Designing a nanobody against isopropylmalate synthase

The target is isopropylmalate synthase from an unclassified Solibacillus, possibly just one domain of it.

Target sequence: MKGLHVMNKLEWFENFQSMDDRALQKFAKKEDLKFSIEEIQQLRLIFQNASLTWLFSGIPAAELKKAESLIGEKRLKKLRKIIGV

Starting nanobody, numbered sequentially rather than by an antibody scheme: QVQLVESGGGVVQPGRSLRLSCAASGFIFRVLVMGWYRQAPGKQRELVASIIISNGEINYADSVKGRFTISRDNSKNTMYLQMNSLKPEDTAVYYCATLAEDLLLGTLETHWGQGTQVTVSS

Modelled complex:
């Protein structure tokens, strides 16, 4: 469980920052998260300053509010479970 | 298992300084982030300062910028928080914390110290 947890957090962190929009959309869909390309682009802007500090302290409240406004509470809750923040 | 030992807390007058120390020791772990949290009575625990070990990137809460300085001793797993120009609103229990990788299991874990009290009052 903890080993899977480490892989999930780092995998999401790396994929969000390193994949193009279509690839990230497909990766999220494998986890039962459906995003439009526009939503992916806006999420990148909201999370553009993500760092290991976010794995340490969580997503800052301001960015969480922006993300909730964009993708809604249900998808945000699922996203947070997947990335462990 | 990582063990974190804080020291340096106490009671001081406003405007004075304190330096907190946190020594990390234990089993085989790779520390990724070190930092300080604080929790005042009736409030949620908040991040005060953190440092990413691999690149030295430092983050501060807005409420402490310019007054507090986080640093570490590169030869040890020891972190410091220099707290200058202390205010009554800095009164809290201060916790050392780390995000570390267990080298045997490959898991990421957050570890917490027991906390040290800082009280700023006349």
């Amino acid at each position: 469980m903890k080993g899977l947890h480490v892989m999930n957090k780092l995998e999401w962190f790396e994929n969000f920052q390193s994949m193009d929009d279509r690839a990230l959309q497909k990766f999220a869909k494998k986890e039962d998260l459906k995003f439009s390309i526009e939503e992916i682009q806006q999420l990148r802007l909201i999370f553009q300053n993500a760092s290991l500090t976010w794995l340490f302290s969580g997503i800052p409240a301001a960015e969480l509010k922006k993300a909730e406004s964009l993708i809604g509470e249900k998808r945000l809750k699922k996203l947070r479970k997947i990335i462990g923040v | 298992q990582v063990q974190l030992v804080e020291s340096g807390g106490g009671v001081v007058q406003p405007g004075r300084s304190l330096r907190l120390s946190c020594a990390a020791s234990g089993f085989i772990f790779r520390v990724l982030v070190m930092g300080w949290y604080r929790q005042a009575p009736g409030k949620q625990r908040e991040l005060v300062a953190s440092i990413i070990i691999s690149n030295g990137e430092i983050n501060y809460a807005d409420s402490v910028k310019g007054r507090f300085t986080i640093s570490r001793d590169n030869s040890k797993n020891t972190m410091y928080l220099q707290m200058n120009s202390l205010k009554p609103e800095d009164t809290a229990v201060y916790y050392c914390a780390t995000l570390a990788e267990d080298l045997l299991l490959g898991t990421l874990e957050t570890h917490w110290g027991q906390g040290t009290q800082v009280t700023v009052s006349s």

Every structure and binding outcome here is a computed prediction, not a laboratory measurement.

Problem: For predicted binding, is the M34→F/G35→V mutant an upgrade or a downgrade on the parent, meaning the best design so far?

Solution: A downgrade, so the starting nanobody remains the parent. Both positions lie in CDR1 and only graze the target's F56 before the edits, and the mutant has no reliable modelled placement. The added bulk may crowd that ring, though neither edit is tested alone here.

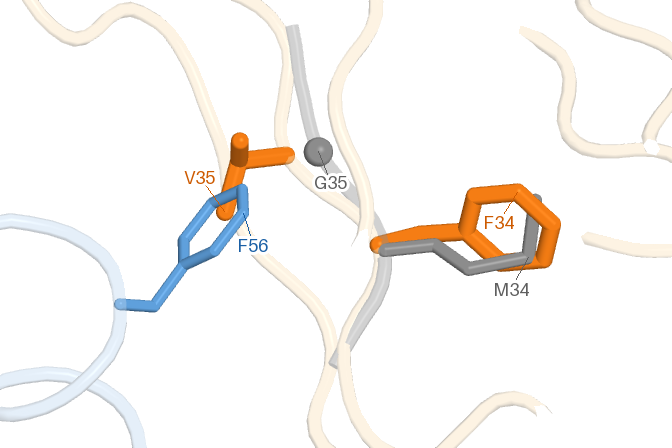
M34→F/G35→V laid onto the parent's pose near target F56, with old side chains gray, new ones orange and target residues blue. Dashes in these pictures mark polar contacts in a single prediction; the description keeps to bonds found in a majority of the models.

Problem: How does M34→S/L104→I compare with the parent in predicted affinity?

Solution: It far outperforms the parent and takes its place. S34 still only brushes the target's F56, and position 104 in CDR3 has no lasting contact before or after. The gains appear elsewhere, as binder L32 settles against target L10 and binder L108 against target K9. A smaller residue at 34 might let the loops adjust, but the credit belongs to the pair.

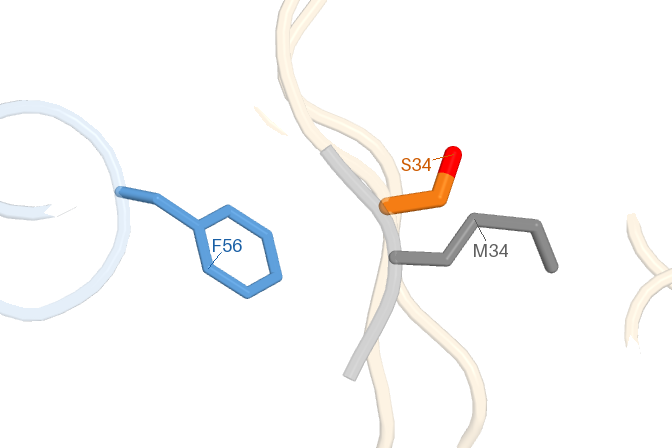
M34→S beside target F56.

Problem: True or false: relative to the parent, G106→A/L108→D is predicted to favor binding.

Solution: False; it is predicted to disfavor binding strongly. In CDR3, A106 turns a glancing contact with target N8 into a backbone hydrogen bond. L108 lies against target K9 and L10, whereas D108 lies against N8 and K9 and hydrogen-bonds to the backbone of K9 and L10. These bonds may not repay the cost of replacing a hydrophobic contact with a partly buried charge.

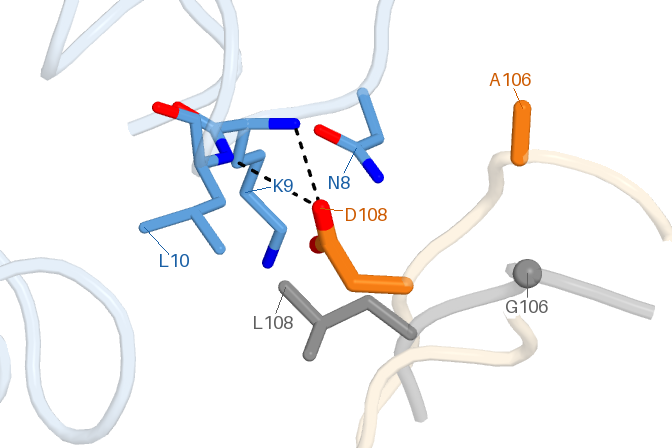
G106→A/L108→D with target N8, K9 and L10.

Problem: What does S50→N/T98→N do to the modelled strength of the complex?

Solution: It weakens it greatly. In the parent, S50 in CDR2 rests against the target's F56 and T98 in CDR3 skims it. The mutant cannot be placed with confidence. Asparagine may be too large or too polar beside this ring, but there are no new contacts to confirm that.

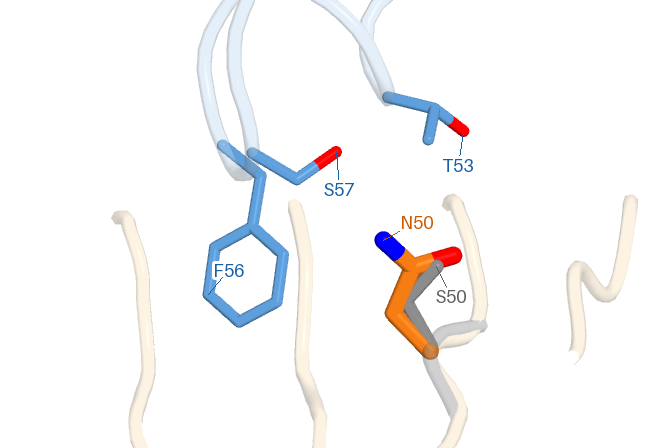
S50→N laid onto the parent's pose, with target T53, F56 and S57.

Problem: What affinity change is expected for G35→V/L108→F?

Solution: A large decrease. The parent's G35 sits at the edge of target F56, while its L108 meets target K9 and L10, so the mutant adds bulk at two separate patches. No dependable pose results. Both mutants carrying V35 fare poorly, which casts suspicion on it without clearing F108.

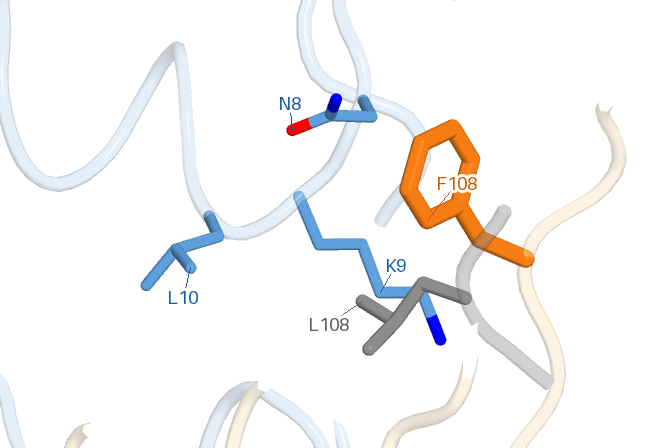
L108→F with target N8, K9 and L10.

Problem: After L108→V, does predicted binding go down?

Solution: No, it goes up, and this mutant becomes the parent. The CDR3 valine keeps leucine's contacts with target K9 and L10 and adds N8. As the only edit, it earns the credit. A shorter side chain that is still hydrophobic probably lets the loop fit more closely against this stretch.

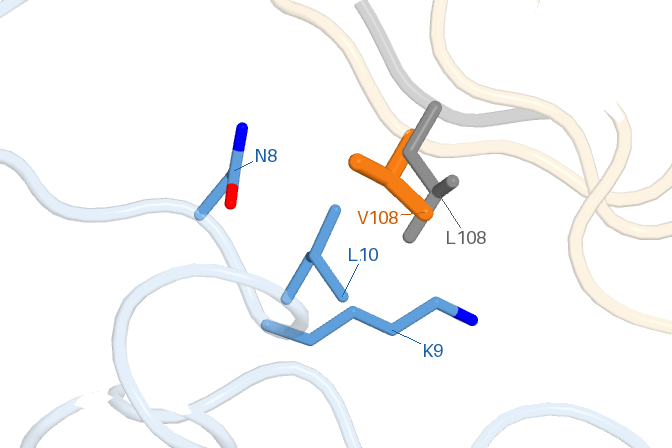
L108→V with target N8, K9 and L10.

Problem: Is I28→N/F29→V an upgrade or a downgrade for computed binding?

Solution: An upgrade, and both edits are carried forward. Neither CDR1 position holds a steady contact with the target before or after, so the contacts do not explain the gain. Trimming two hydrophobic side chains could act indirectly, through the shape of the loop.

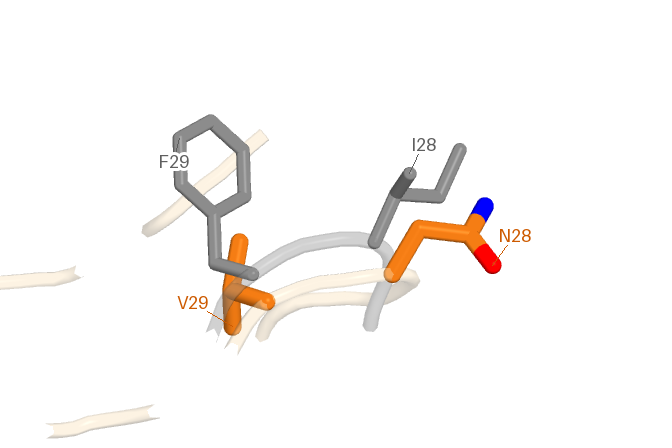
I28→N/F29→V, with no target residue near enough to draw.

Problem: How does the predicted affinity of S50→N/N59→V compare with the parent's?

Solution: It falls far short. In CDR2, S50's firm contact with target F56 gives way to N50's faint ones with L52, T53 and F56, and V59 loses N59's light touch on target T53. The pose shifts: binder L99 gains target K9 and L10, and binder T110 gains F56. However, binder V33 leaves target L52, L47 leaves F56, and Y37 loses its hydrogen bond to the F56 backbone. Both N50 mutants do badly, suggesting that the smaller serine fits better.

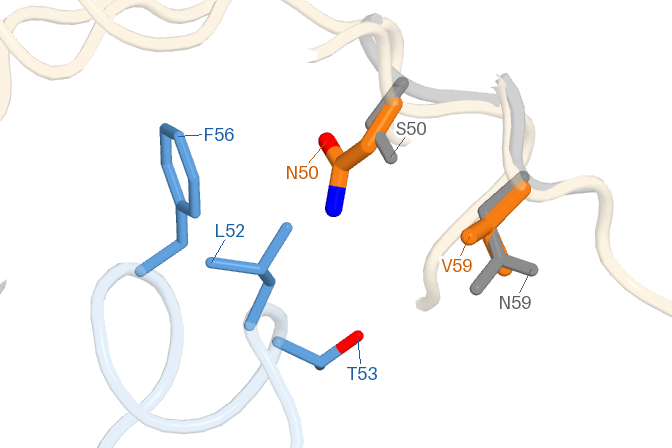
S50→N/N59→V with target L52, T53 and F56, the parent laid onto the new pose.

Problem: True or false: V29→I/I58→T is expected to favor binding over the parent.

Solution: False; predicted binding is about the same, and the parent stays. Position 29 in CDR1 and position 58 in CDR2 make no persistent target contact in either design, which is consistent with their tolerating modest changes.

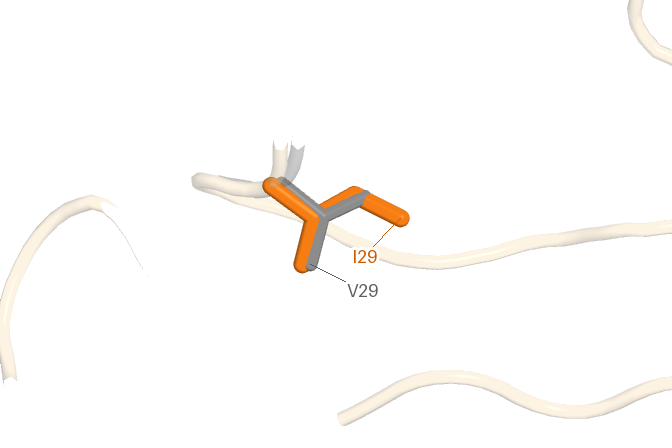
V29→I, with no target residue close enough to show.

Problem: What does G35→I do to the predicted strength of the complex?

Solution: It weakens it sharply. Isoleucine presses on target F56, which glycine hardly reaches, but the binder shifts. Its V33 gains target L10, and its T110 and W112 gain F56. Meanwhile framework Y37 loses its bond to the F56 backbone, and framework L47 loses target F56 and S57. This lone edit suggests that glycine's value is the room it leaves for the ring.

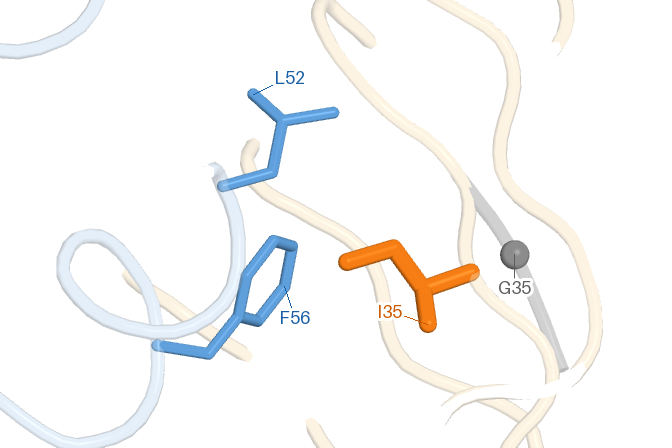
G35→I with target L52 and F56, the parent laid onto the new pose.

Problem: What is the expected affinity change for V33→Y/G35→F?

Solution: A steep decrease. In the parent's CDR1, V33 nestles against target L52 and F56, with G35 just within reach of F56. With aromatic residues at both positions, no convincing pose emerges. The new rings probably compete for space that the target's side chains need.

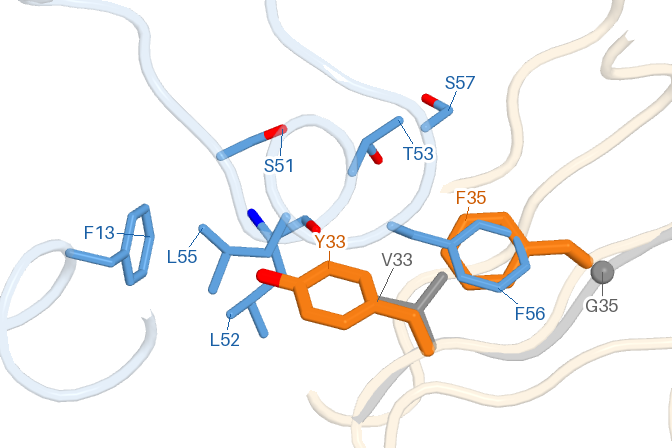
V33→Y/G35→F laid onto the parent's pose, with target residues including L52, L55 and F56.

Problem: Does modelled binding go down after A97→V?

Solution: Yes, it goes down. At the start of CDR3, alanine and valine both sit against target F56, so the contacts alone do not explain the loss. The fit may already be snug enough that two more methyl groups strain it.

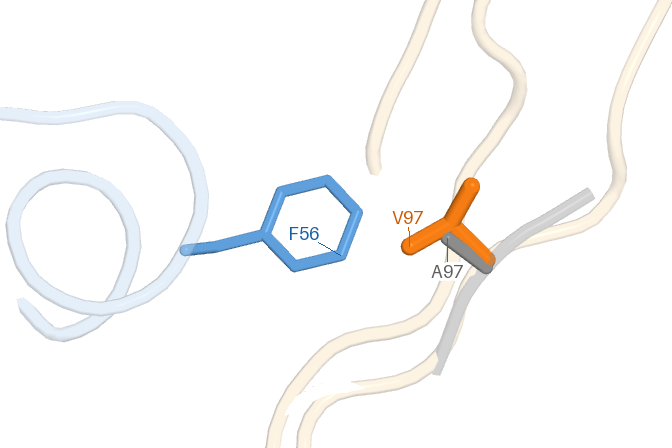
A97→V beside target F56.

Problem: For predicted binding, is S34→T/V108→L an upgrade or a downgrade?

Solution: A large downgrade. Threonine at 34, like serine, only grazes target F56. Leucine at 108 keeps target K9 but gives up valine's contacts with N8 and L10, and a new contact between binder I52 and target T53 does not compensate. The return to leucine is the likelier cause, although T34 may contribute.

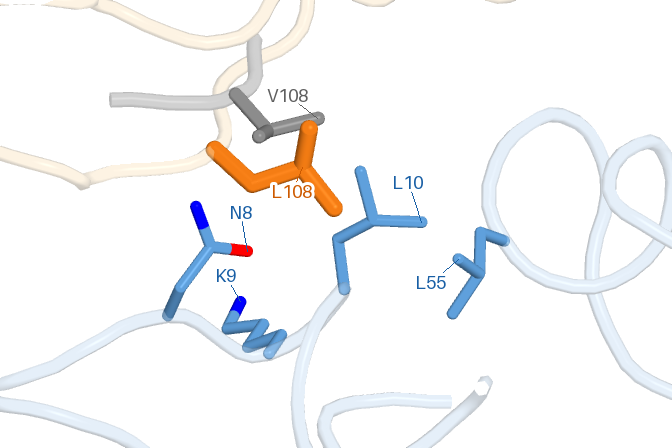
V108→L with target N8, K9, L10 and L55.

Problem: How does V33→Y alone compare with the parent in computed affinity?

Solution: It falls well short, by a large margin. Valine fits against target L52 and F56, while the tyrosine mutant has no trustworthy placement. Y33 is therefore harmful in the model even with G35 intact, probably because its ring is too big for this part of the interface.

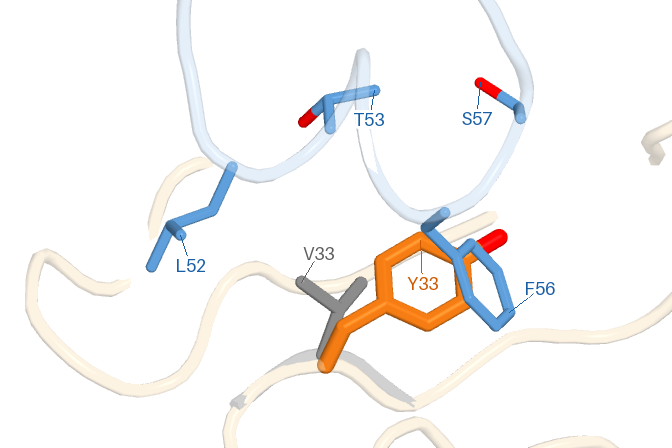
V33→Y laid onto the parent's pose, with target L52, T53, F56 and S57.

Problem: True or false: L32→V/I52→W is predicted to improve on the parent's binding.

Solution: False; predicted binding is much worse. In the parent, L32 in CDR1 meets target L10 and I52 in CDR2 meets target L52. The mutant's pose is too uncertain to read. Valine may be too short or tryptophan too bulky, and the two effects cannot be separated.

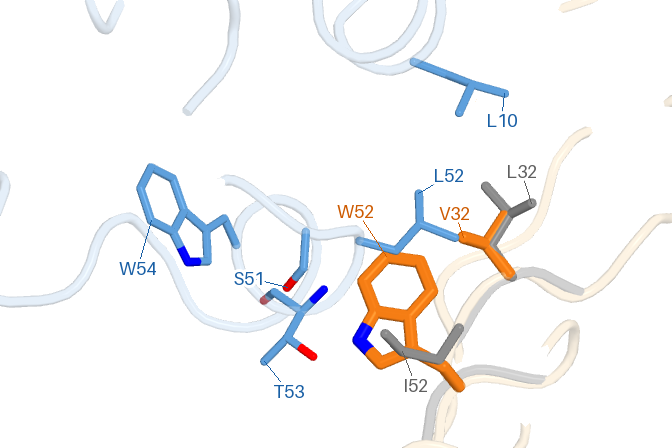
L32→V/I52→W laid onto the parent's pose, with target residues including L10 and L52.

Problem: What does I58→T/V108→L do to the computed strength of the complex?

Solution: It weakens it greatly. Binder position 58 still has no steady contact, while L108 retains only L10 of valine's target partners N8, K9 and L10. Since T58 also appears in a mutant that matches the parent, the evidence again points to the loss of V108.

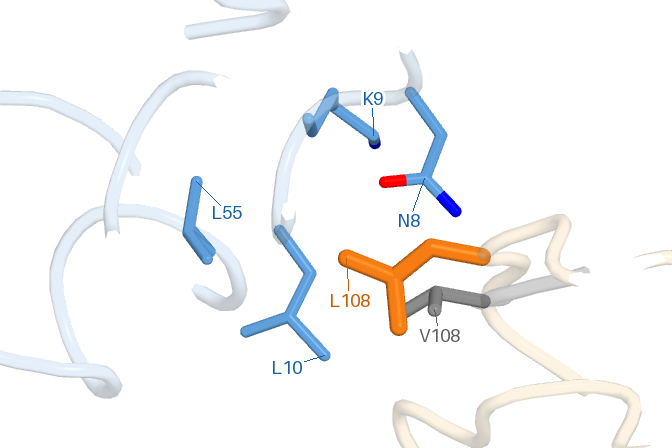
V108→L beside target N8, K9, L10 and L55.

Problem: What change in affinity is expected from G35→R/I52→L?

Solution: A large decrease. The binder adopts a different pose, taking position 35 away from target F56 and position 52 away from target L52. R35 now forms a salt bridge with target E14, hydrogen-bonds to N15 and the E11 backbone, and leans on E11. The binder's new leucine meets target E14 and Q17. Arginine probably cannot fit beside F56, and its polar contacts elsewhere seem a poor substitute.

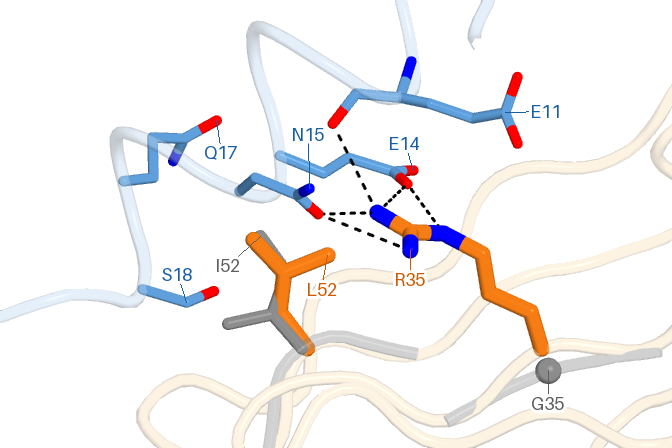
G35→R/I52→L with target E11, E14, N15 and Q17, the parent laid onto the new pose.

Problem: After L99→V/T110→A, does predicted binding drop?

Solution: Yes, a long way. In the parent's CDR3, L99 lies against target L55 and F56, and T110 lightly touches F56. Shortening both leaves no reliable pose. Losing leucine's reach across those hydrophobic residues is a plausible cause, though that edit is not isolated.

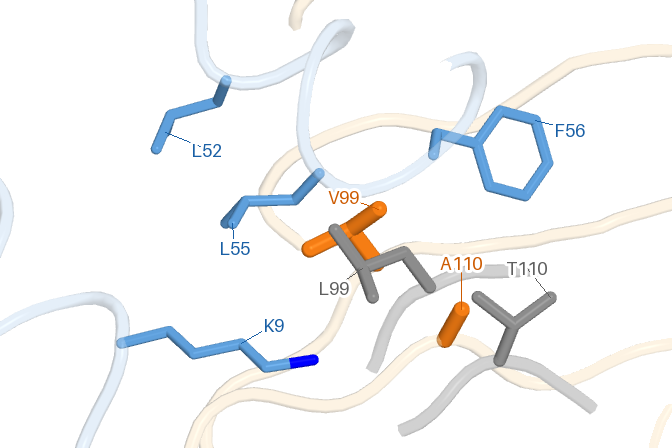
L99→V/T110→A with target K9, L52, L55 and F56.

Problem: Is E101→M/T110→K an upgrade or a downgrade for modelled binding?

Solution: A downgrade. In CDR3, E101 rests on target L10, which methionine scarcely reaches. K110 replaces threonine's faint contact with target F56 by lying against that residue and hydrogen-bonding to its backbone. The looser contact at L10 or the more positive charge may outweigh that gain.

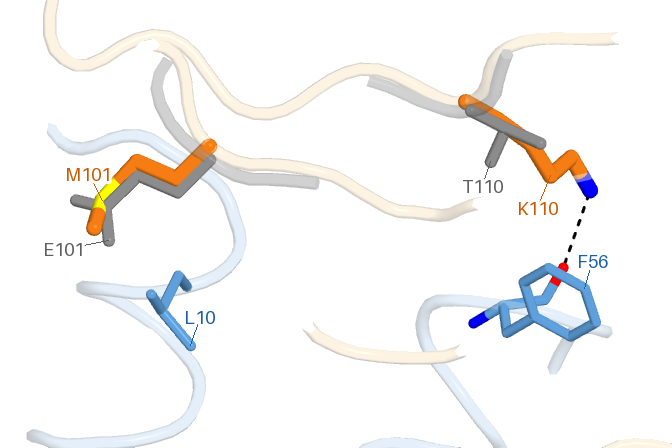
E101→M/T110→K with target L10 and F56.

The best design overall carries I28→N/F29→V/M34→S/L104→I/L108→V. It is predicted to bind far better than the starting nanobody, with moderate confidence in the modelled interface.

Final sequence: QVQLVESGGGVVQPGRSLRLSCAASGFNVRVLVSGWYRQAPGKQRELVASIIISNGEINYADSVKGRFTISRDNSKNTMYLQMNSLKPEDTAVYYCATLAEDLILGTVETHWGQGTQVTVSS

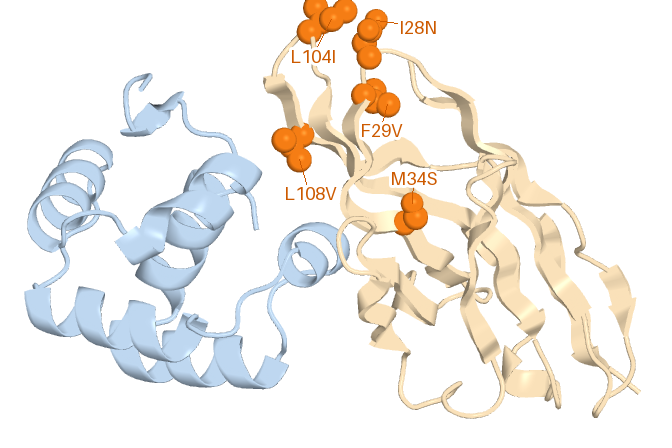
The whole final complex, with the target pale blue, the binder pale orange and side chains that differ from the start as orange spheres.

The predictions favor a binder that surrounds the target's F56 while leaving room for its ring. That means glycine at binder position 35, small residues at S50 and A97, and aliphatic side chains at V33, L47 and L99, with Y37 both touching F56 and hydrogen-bonding to its backbone. Around this center, binder V33 and I52 cover target L52, L99 reaches target L55, and L47 reaches target S57.

At the second patch, target N8, K9 and L10, they favor a compact hydrophobic valine at binder position 108 over leucine. Binder L32 and E101 also meet L10, and the G106 backbone bonds to N8. The pairs S34 with I104 and N28 with V29 are worth keeping despite having little direct contact.

The predictions argue against added bulk at binder positions 33, 35 and 97 and, from paired edits only, against asparagine at 50, a shorter residue at 99, and aspartate or phenylalanine at 108. Above all, they favor preserving the close hydrophobic fit over trading it for new hydrogen bonds or a salt bridge.